Side-chain swaps in a helical minibinder against DinB

The target is the damage-inducible protein DinB from Gammaproteobacteria, or possibly one domain of it: MQFAKAFQYKKWANRNLLDYGEQQFSKLPESDGTFFIRILNHTTVVDSLFISRILGEPEKYRGDNTVETPTLSALRDTMNLNDSWLVHYAESAS

The starting design is a minibinder of 93 residues: MSEEEKEELIELFSLWVEVTIIILEKLLEGMAEIEELIEEFEEEIEEEEEEDEEEEEEELKEEIKEVWAQFRKKLKKYLEKYDEIVNALFKTR

Backbone model:
């Protein structure tokens, strides 16, 4: 898969997963909701690590996840920022 | 950066993208399964009396918990691979 198409798919997938989460969280056991959020947060923290490597900038995170579990709303904001950046980068680098 | 170092970073970046896509595909499959369970629940409570709704909601939560338990097992190897990729990235800085 071309990098631009892969990042476009990743952005779409993350949006759908967040939408599923918002629709379903009241019916999930709390531990499963936390697991879901922490997997997605893990991926977006790692996105930031790769973005920093591409830009040659200092890394924002000391590790590959955060100590605290974000709210779904906060996670959505971070993921949208990183996914939009990666899509635009991949489309521009082509 | 040497040509060998550039090739290693490109390969690491490619692996990162590939494993990320697999993890996301698996998560989407799990959420779709959960959505089907929720739809079945909503159809059943429309046909049943209100008193049975509490028992059915607890059953739904247990079914969702089981879907996630199976999904955690399936995701484990891909999450381990993902962490290996991230650790390799840390070593190249």
């Amino acid at each position: 898969m071309q990098f631009a198409k892969a990042f476009q798919y990743k952005k779409w997938a993350n949006r759908n997963l967040l939408d599923y989460g918002e629709q379903q969280f009241s019916k999930l056991p709390e531990s499963d909701g936390t697991f879901f959020i922490r997997i997605l947060n893990h991926t977006t923290v790692v996105d930031s690590l790769f973005i920093s490597r591409i830009l040659g900038e200092p890394e924002k995170y000391r590790g590959d996840n955060t100590v605290e579990t974000p709210t779904l709303s906060a996670l959505r904001d971070t993921m949208n920022l990183n996914d939009s950046w990666l899509v635009h980068y991949a489309e521009s680098a082509s | 950066m040497s040509e060998e170092e550039k090739e290693e970073l490109i390969e690491l970046f490619s692996l990162w993208v590939e494993v990320t896509i697999i993890i996301l595909e698996k998560l989407l499959e799990g959420m779709a399964e959960i959505e089907e369970l929720i739809e079945e629940f909503e159809e059943e409570i429309e046909e049943e009396e209100e008193e049975d709704e509490e028992e059915e909601e607890e059953e739904l939560k247990e079914e969702i918990k089981e879907v996630w338990a199976q999904f955690r097992k399936k995701l484990k190897k891909y999450l381990e691979k993902y962490d290996e990729i991230v650790n390799a990235l840390f070593k190249t800085r």

The site is largely helical. The binder's first helix runs from target F3, F7 and F50, past A13 and L17, to Y20 and K27. Its second returns over target F35, H42 and V46 to R53. All structures and binding effects described here are computed, and none has been measured. Each candidate is built from, and compared with, the best design so far, called the working design. Swaps always refer to the binder.

With M31D/I38T, predicted binding is far weaker. Binder M31 originally rests on target Y20 and F36, and I38 on target Q24 and K27, but the candidate cannot be placed reliably. A short carboxylate probably suits those aromatic rings poorly, although the loss of nonpolar surface at position 38 may also matter.

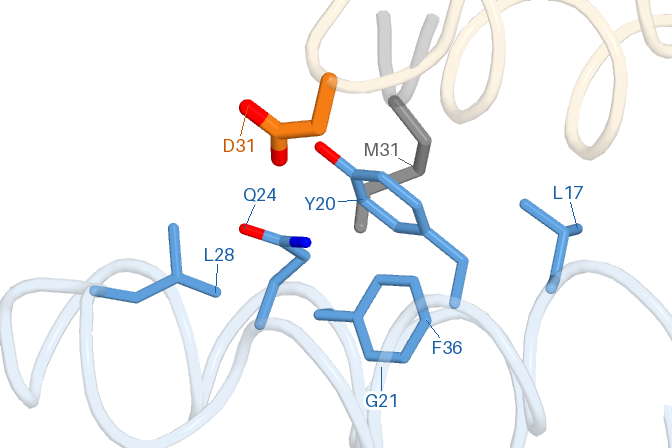
M31D near target Y20, Q24 and F36, with the old side chain in gray, the new one in orange and target residues in blue. These views use one predicted model apiece and draw its polar contacts as dashes; a bond that most other predictions lack is treated as absent in the text.

V17L/L24N lowers predicted affinity. The longer leucine at 17 adds target A6 to its contacts with F3 and F7. Asparagine at 24 keeps target A13 but gives up K10, suggesting that a small amide is a poor substitute for leucine against the lysine's hydrocarbon stem.

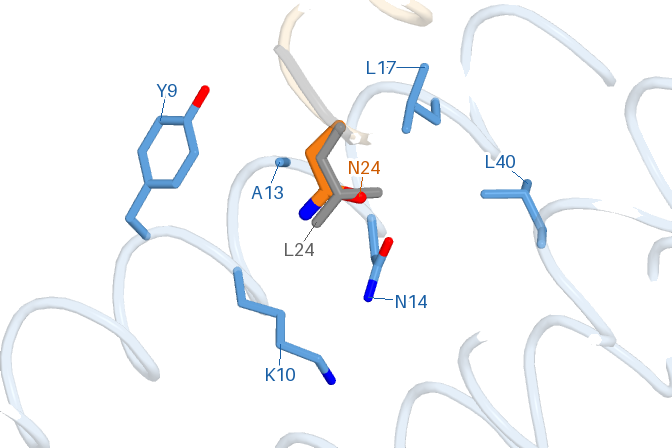
L24N beside target K10, A13 and L17.

For W16F/I34D/K61E/L89Q, predicted affinity falls sharply. The smaller ring at 16 retains target V46 and F50 but loses F7, D47 and L86. Aspartate at 34 trades target L28 for a hydrogen bond to Y20, while binder E35 loses its own bond to that tyrosine. Glutamine at 89 keeps a backbone hydrogen bond to target R53 but no longer covers L49 and F50, and position 61 loses only glancing contacts. Nonpolar packing thins in several places, so no single swap can be blamed.

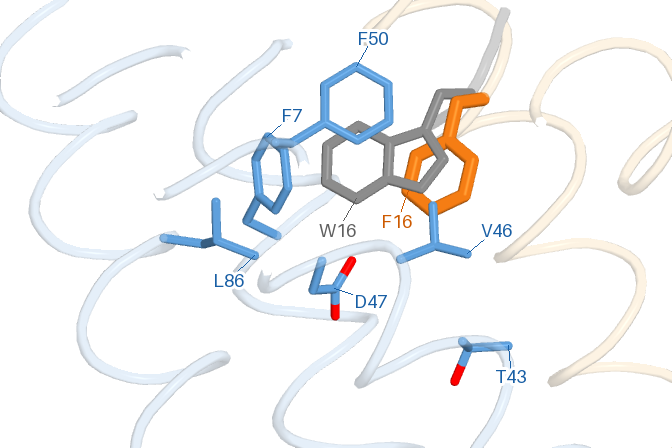
W16F among target F7, V46, D47, F50 and L86.

V17L/F71Y gives stronger predicted binding and becomes the working design. Leucine at 17 reaches target M1 and A6 as well as F3 and F7, plausibly filling this hydrophobic corner better than valine. Neither ring at 71 makes lasting contact with the target, though an indirect effect is possible. Since V17L also appeared alongside L24N, the asparagine now looks the likelier cause of that earlier decline.

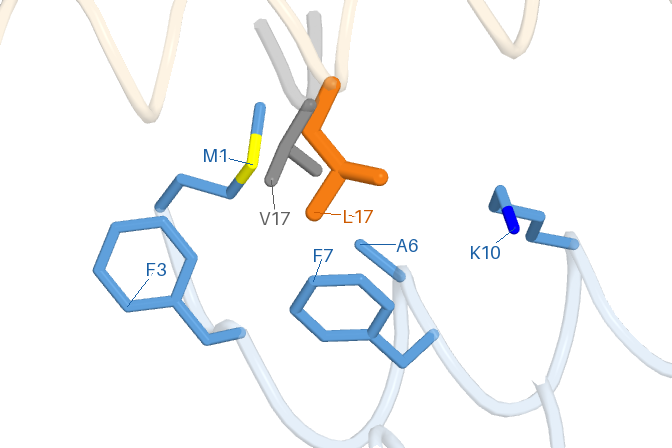
V17L beside target M1, F3, A6 and F7.

Predicted binding is weaker with L27V/L60I. Valine at 27 still meets target L17 but exchanges I39 for F36, while position 60 has no steady contact before or after. The salt bridge from binder R72 to target D32 and the hydrogen bond from binder D83 to target H42 also disappear. The shorter, branched side chain may alter how the helices sit.

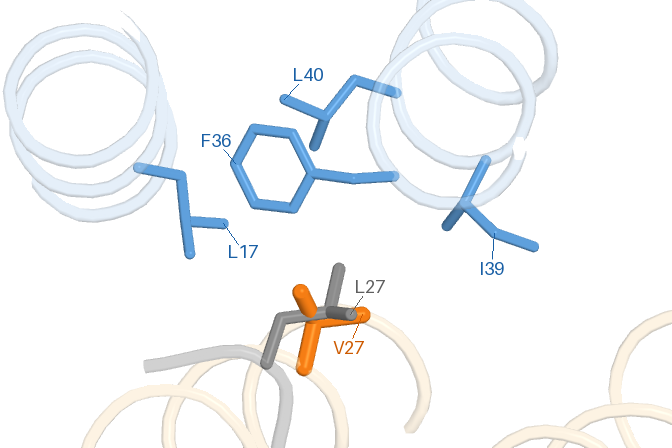
L27V near target L17, F36 and I39.

With M31E/I38R/E57Q/R93K, predicted affinity drops steeply. No dependable pose remains in which to trace the former contacts of binder M31 with target Y20, Q24 and F36, of I38 with Q24 and K27, or of R93 with R53. Position 57 had none to speak of. An acid again faces aromatic rings, and arginine at 38 could repel target K27, but positions 31 and 38 have changed together both times and cannot be separated.

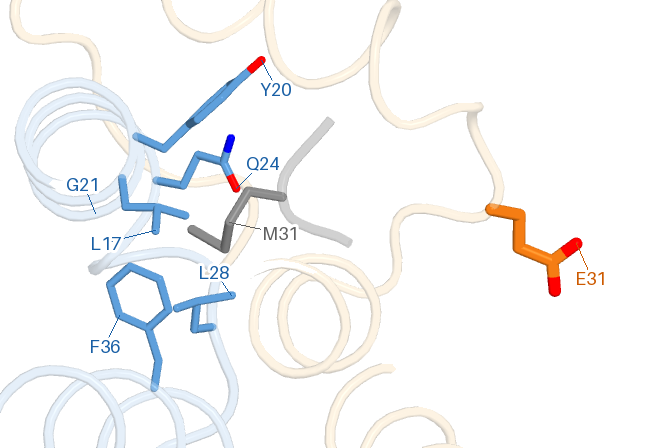
M31E, overlaid on the working design's pose, near target Y20, Q24 and F36.

I34T/K61F/K65R/F90S makes predicted binding much weaker. The binder adopts another pose, in which none of these positions holds steady contact. Previously, binder I34 lay against target L28 and F90 against L49, F50 and R53, whereas the two lysines only grazed the surface. Replacing both hydrophobic residues with small alcohols probably removes support at opposite ends of the site.

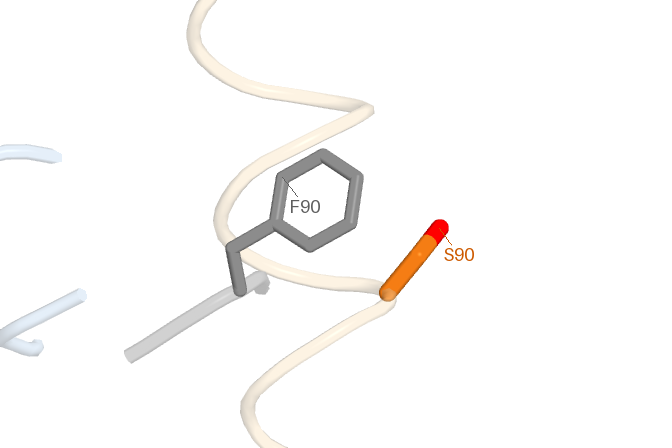
F90S, with the old binder overlaid on the new pose and no target residue near enough to draw.

The pair L17H/I21K brings a large fall in predicted affinity. Binder L17 had covered target M1, F3, A6 and F7, with I21 next to it on A6 and Y9. The candidate has no convincing placement, perhaps because a polar ring and a charged amine are costly to bury on this mostly nonpolar patch.

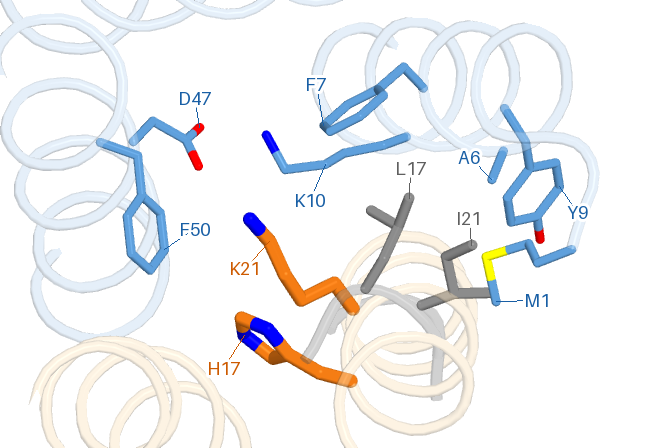
L17H/I21K, overlaid on the working design's pose, near target M1, A6, F7 and Y9.

Under Y82S/F90M, predicted binding is far weaker. Binder Y82 had lain across target H42, T43 and V46. In the altered pose, serine bonds instead to target Y9, and methionine at 90 finds no stable partner. Both candidates lacking F90 have changed pose, which suggests that its ring helps seat the binder, although neither isolates that swap.

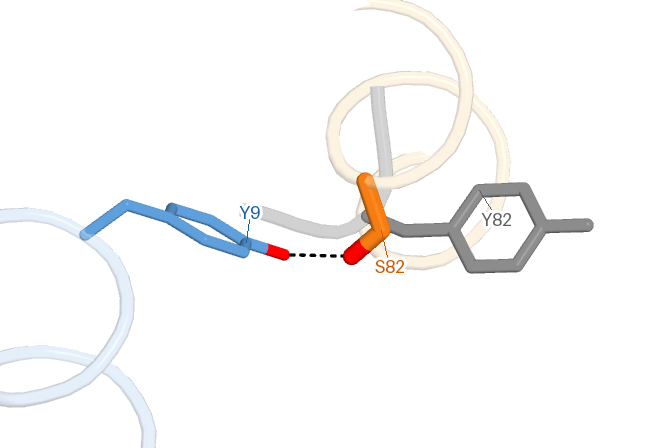
Y82S beside target Y9, with the old binder overlaid on the new pose.

With E25K/K26L/Y82Q/K91A, predicted affinity rises, and all four swaps pass into the working design. Glutamine at 82 gives up target T43 and V46 but stays against H42 and gains a hydrogen bond to it, so an aromatic ring appears unnecessary here. Lysine at 25 loses the hydrogen bond to target Y9 while still lying against it. Positions 26 and 91 make no regular contact. Elsewhere, binder L9 gains target F50 and R53, and binder L12 gains F50. Either the new bond or this added packing could contribute.

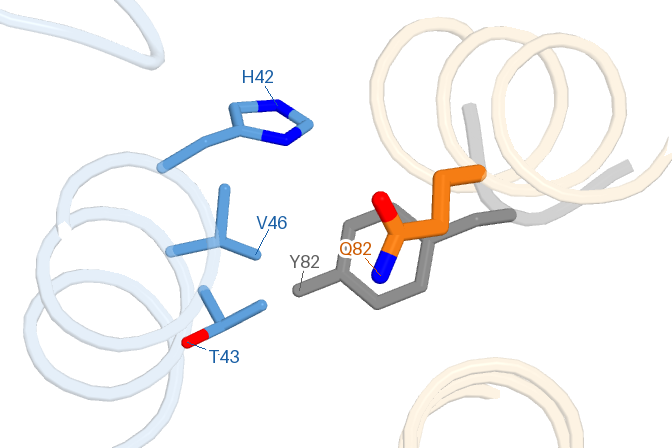
Y82Q beside target H42, T43 and V46.

I10M/W16F/L17V/E35K leaves predicted binding about the same, and the working design stands. Methionine at 10 turns a marginal contact into packing against target F3 and I54. Phenylalanine at 16 loses target H42, T43 and the hydrogen bond to D47, valine at 17 keeps only F7, and lysine at 35 touches Y20 without bonding to it. The methionine may offset these losses. Evidently W16F need not be damaging in every combination.

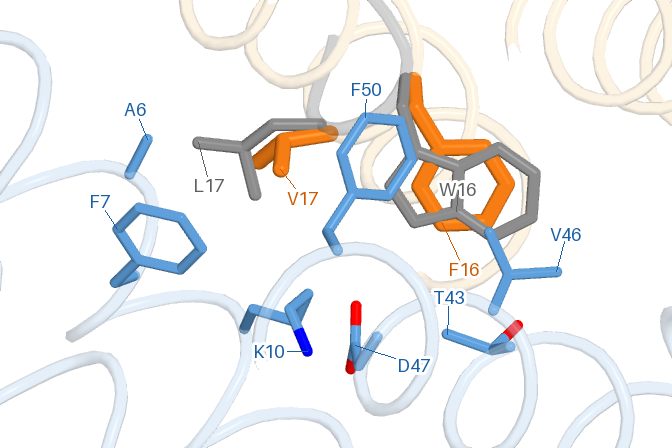
W16F/L17V near target F7, V46, D47 and F50.

Predicted affinity falls with F13E/L24A. Glutamate at 13 keeps target F7 and F50 but loses I54 and L86, and brings a charge into hydrophobic surroundings near target D47. Alanine at 24 only brushes target A13 and L17, where leucine packed against both and K10. Either the charge or the lost bulk could account for the decline.

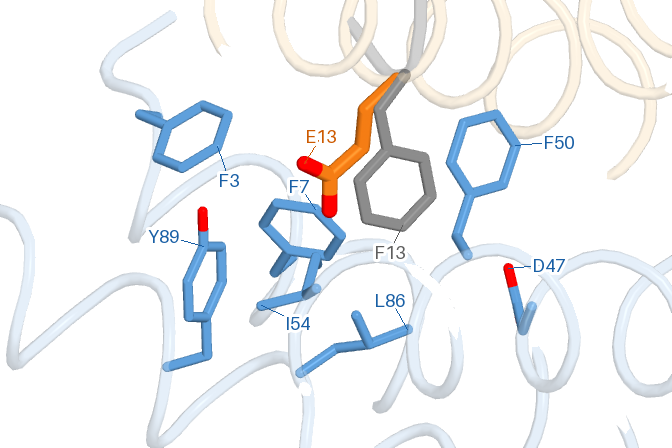
F13E among target F7, D47, F50, I54 and L86.

F13Y/T92Q produces little change in predicted affinity and is not retained. Tyrosine preserves the ring's contacts with target F7, F50 and L86, loses I54 and adds a hydrogen bond to D47. Glutamine at 92 forfeits threonine's hydrogen bond to target R53, so gains and losses may roughly cancel.

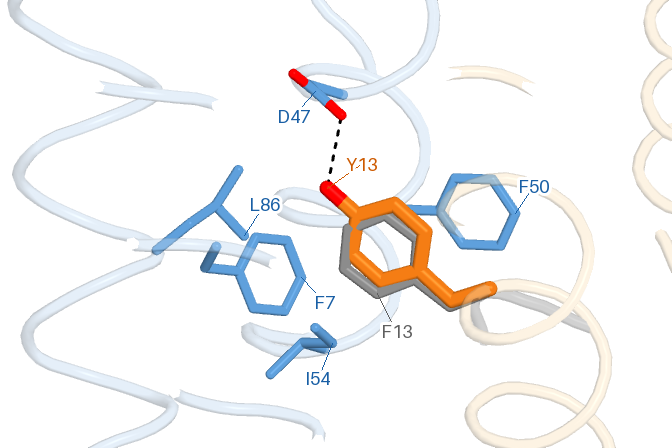
F13Y beside target F7, D47, F50 and L86.

For L9A/L28F/L75M/I85M, predicted binding is weaker. Alanine at 9 keeps target R53 but loses F50 and I54. Phenylalanine at 28 adds target N16 to leucine's partners W12, A13, L17 and Y20, yet nearby binder M31 loses its backbone bond to target Q24. Methionine at 75 still meets target F35, and position 85 loses a faint contact with F50. Lost packing at 9 or crowding at 28 could be responsible.

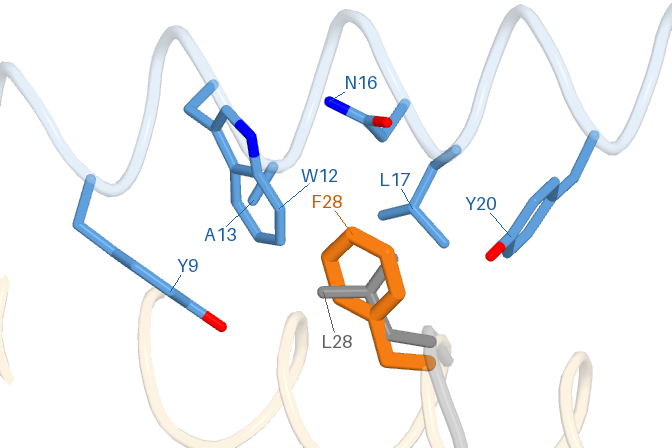
L28F among target W12, A13, N16, L17 and Y20.

With F13L/L60M/Q82H/T92L, predicted binding is essentially unchanged, so the working design stays. Leucine at 13 holds target F7 and F50, trading I54 and L86 for F3. Histidine at 82 reproduces glutamine's hydrogen bond to target H42, methionine at 60 remains on K27, and leucine at 92 loses the bond to R53. Position 13 thus seems to need hydrophobic bulk more than an aromatic ring.

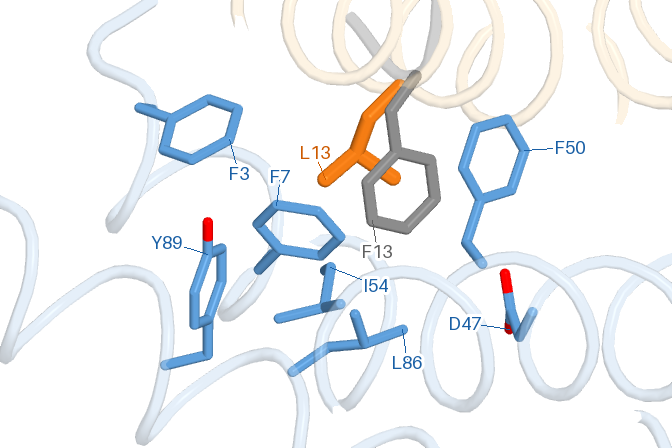
F13L near target F3, F7, F50 and I54.

L24F/D83I holds predicted affinity roughly level and is not carried forward. The ring at 24 adds target N14, L40 and T43 to K10, A13 and L17. Isoleucine at 83 removes a negative charge from beside target D64 without forming a contact of its own. Both changes look favorable, and the contacts do not explain the absence of a gain.

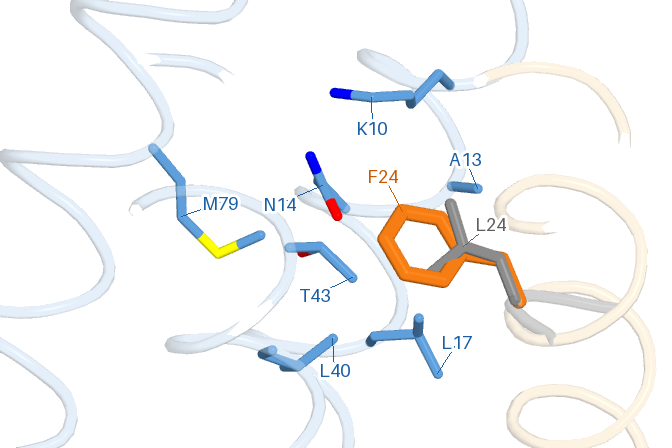
L24F among target K10, A13, N14, L17, L40 and T43.

The best design combines V17L/F71Y with E25K/K26L/Y82Q/K91A. Its interface is modelled with confidence, and its predicted binding is far stronger than that of the starting design.

Its sequence is: MSEEEKEELIELFSLWLEVTIIILKLLLEGMAEIEELIEEFEEEIEEEEEEDEEEEEEELKEEIKEVWAQYRKKLKKYLEKQDEIVNALFATR

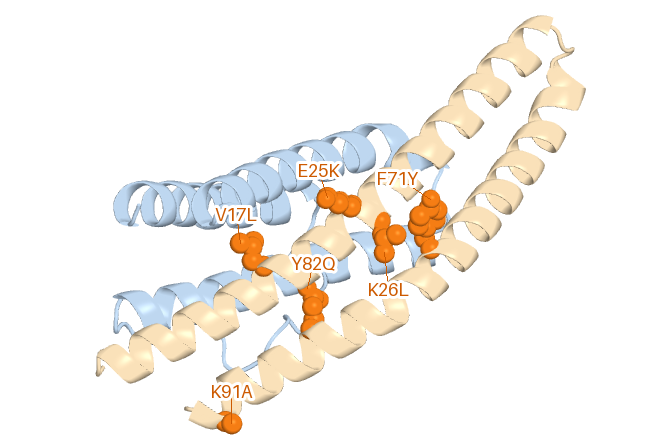
The final complex, with the target in pale blue, the binder in pale orange and side chains that differ from the start as orange spheres.

Against this target, the predictions favor a long hydrophobic face on the first helix, though every inference rests on grouped swaps. Binder positions 9, 13, 16, 17 and 21 cover the region of target F3, F7, Y9, F50 and I54. Leucine suits 9 and 17, while 13 accepts phenylalanine, tyrosine or leucine, and 16 carries a large ring. Around target A13 and L17, position 24 favors leucine or phenylalanine, and 27 and 28 are best left as leucine. M31 against target Y20 and F36, with I34 and I38 beside it, is worth preserving.

On the second helix, the predictions favor keeping L89 and F90 over target L49 and its neighbors, and placing glutamine or histidine at 82 to bond with target H42. Binder W68 and R72 engage target D32, F35 and F36 but were never varied, whereas the hydrogen bond from position 92 appears dispensable. The changes to avoid are charges on the hydrophobic face, notably at 13, 21, 31, 34 and 38, and small side chains in place of the leucines at 9 and 24 or the ring at 90.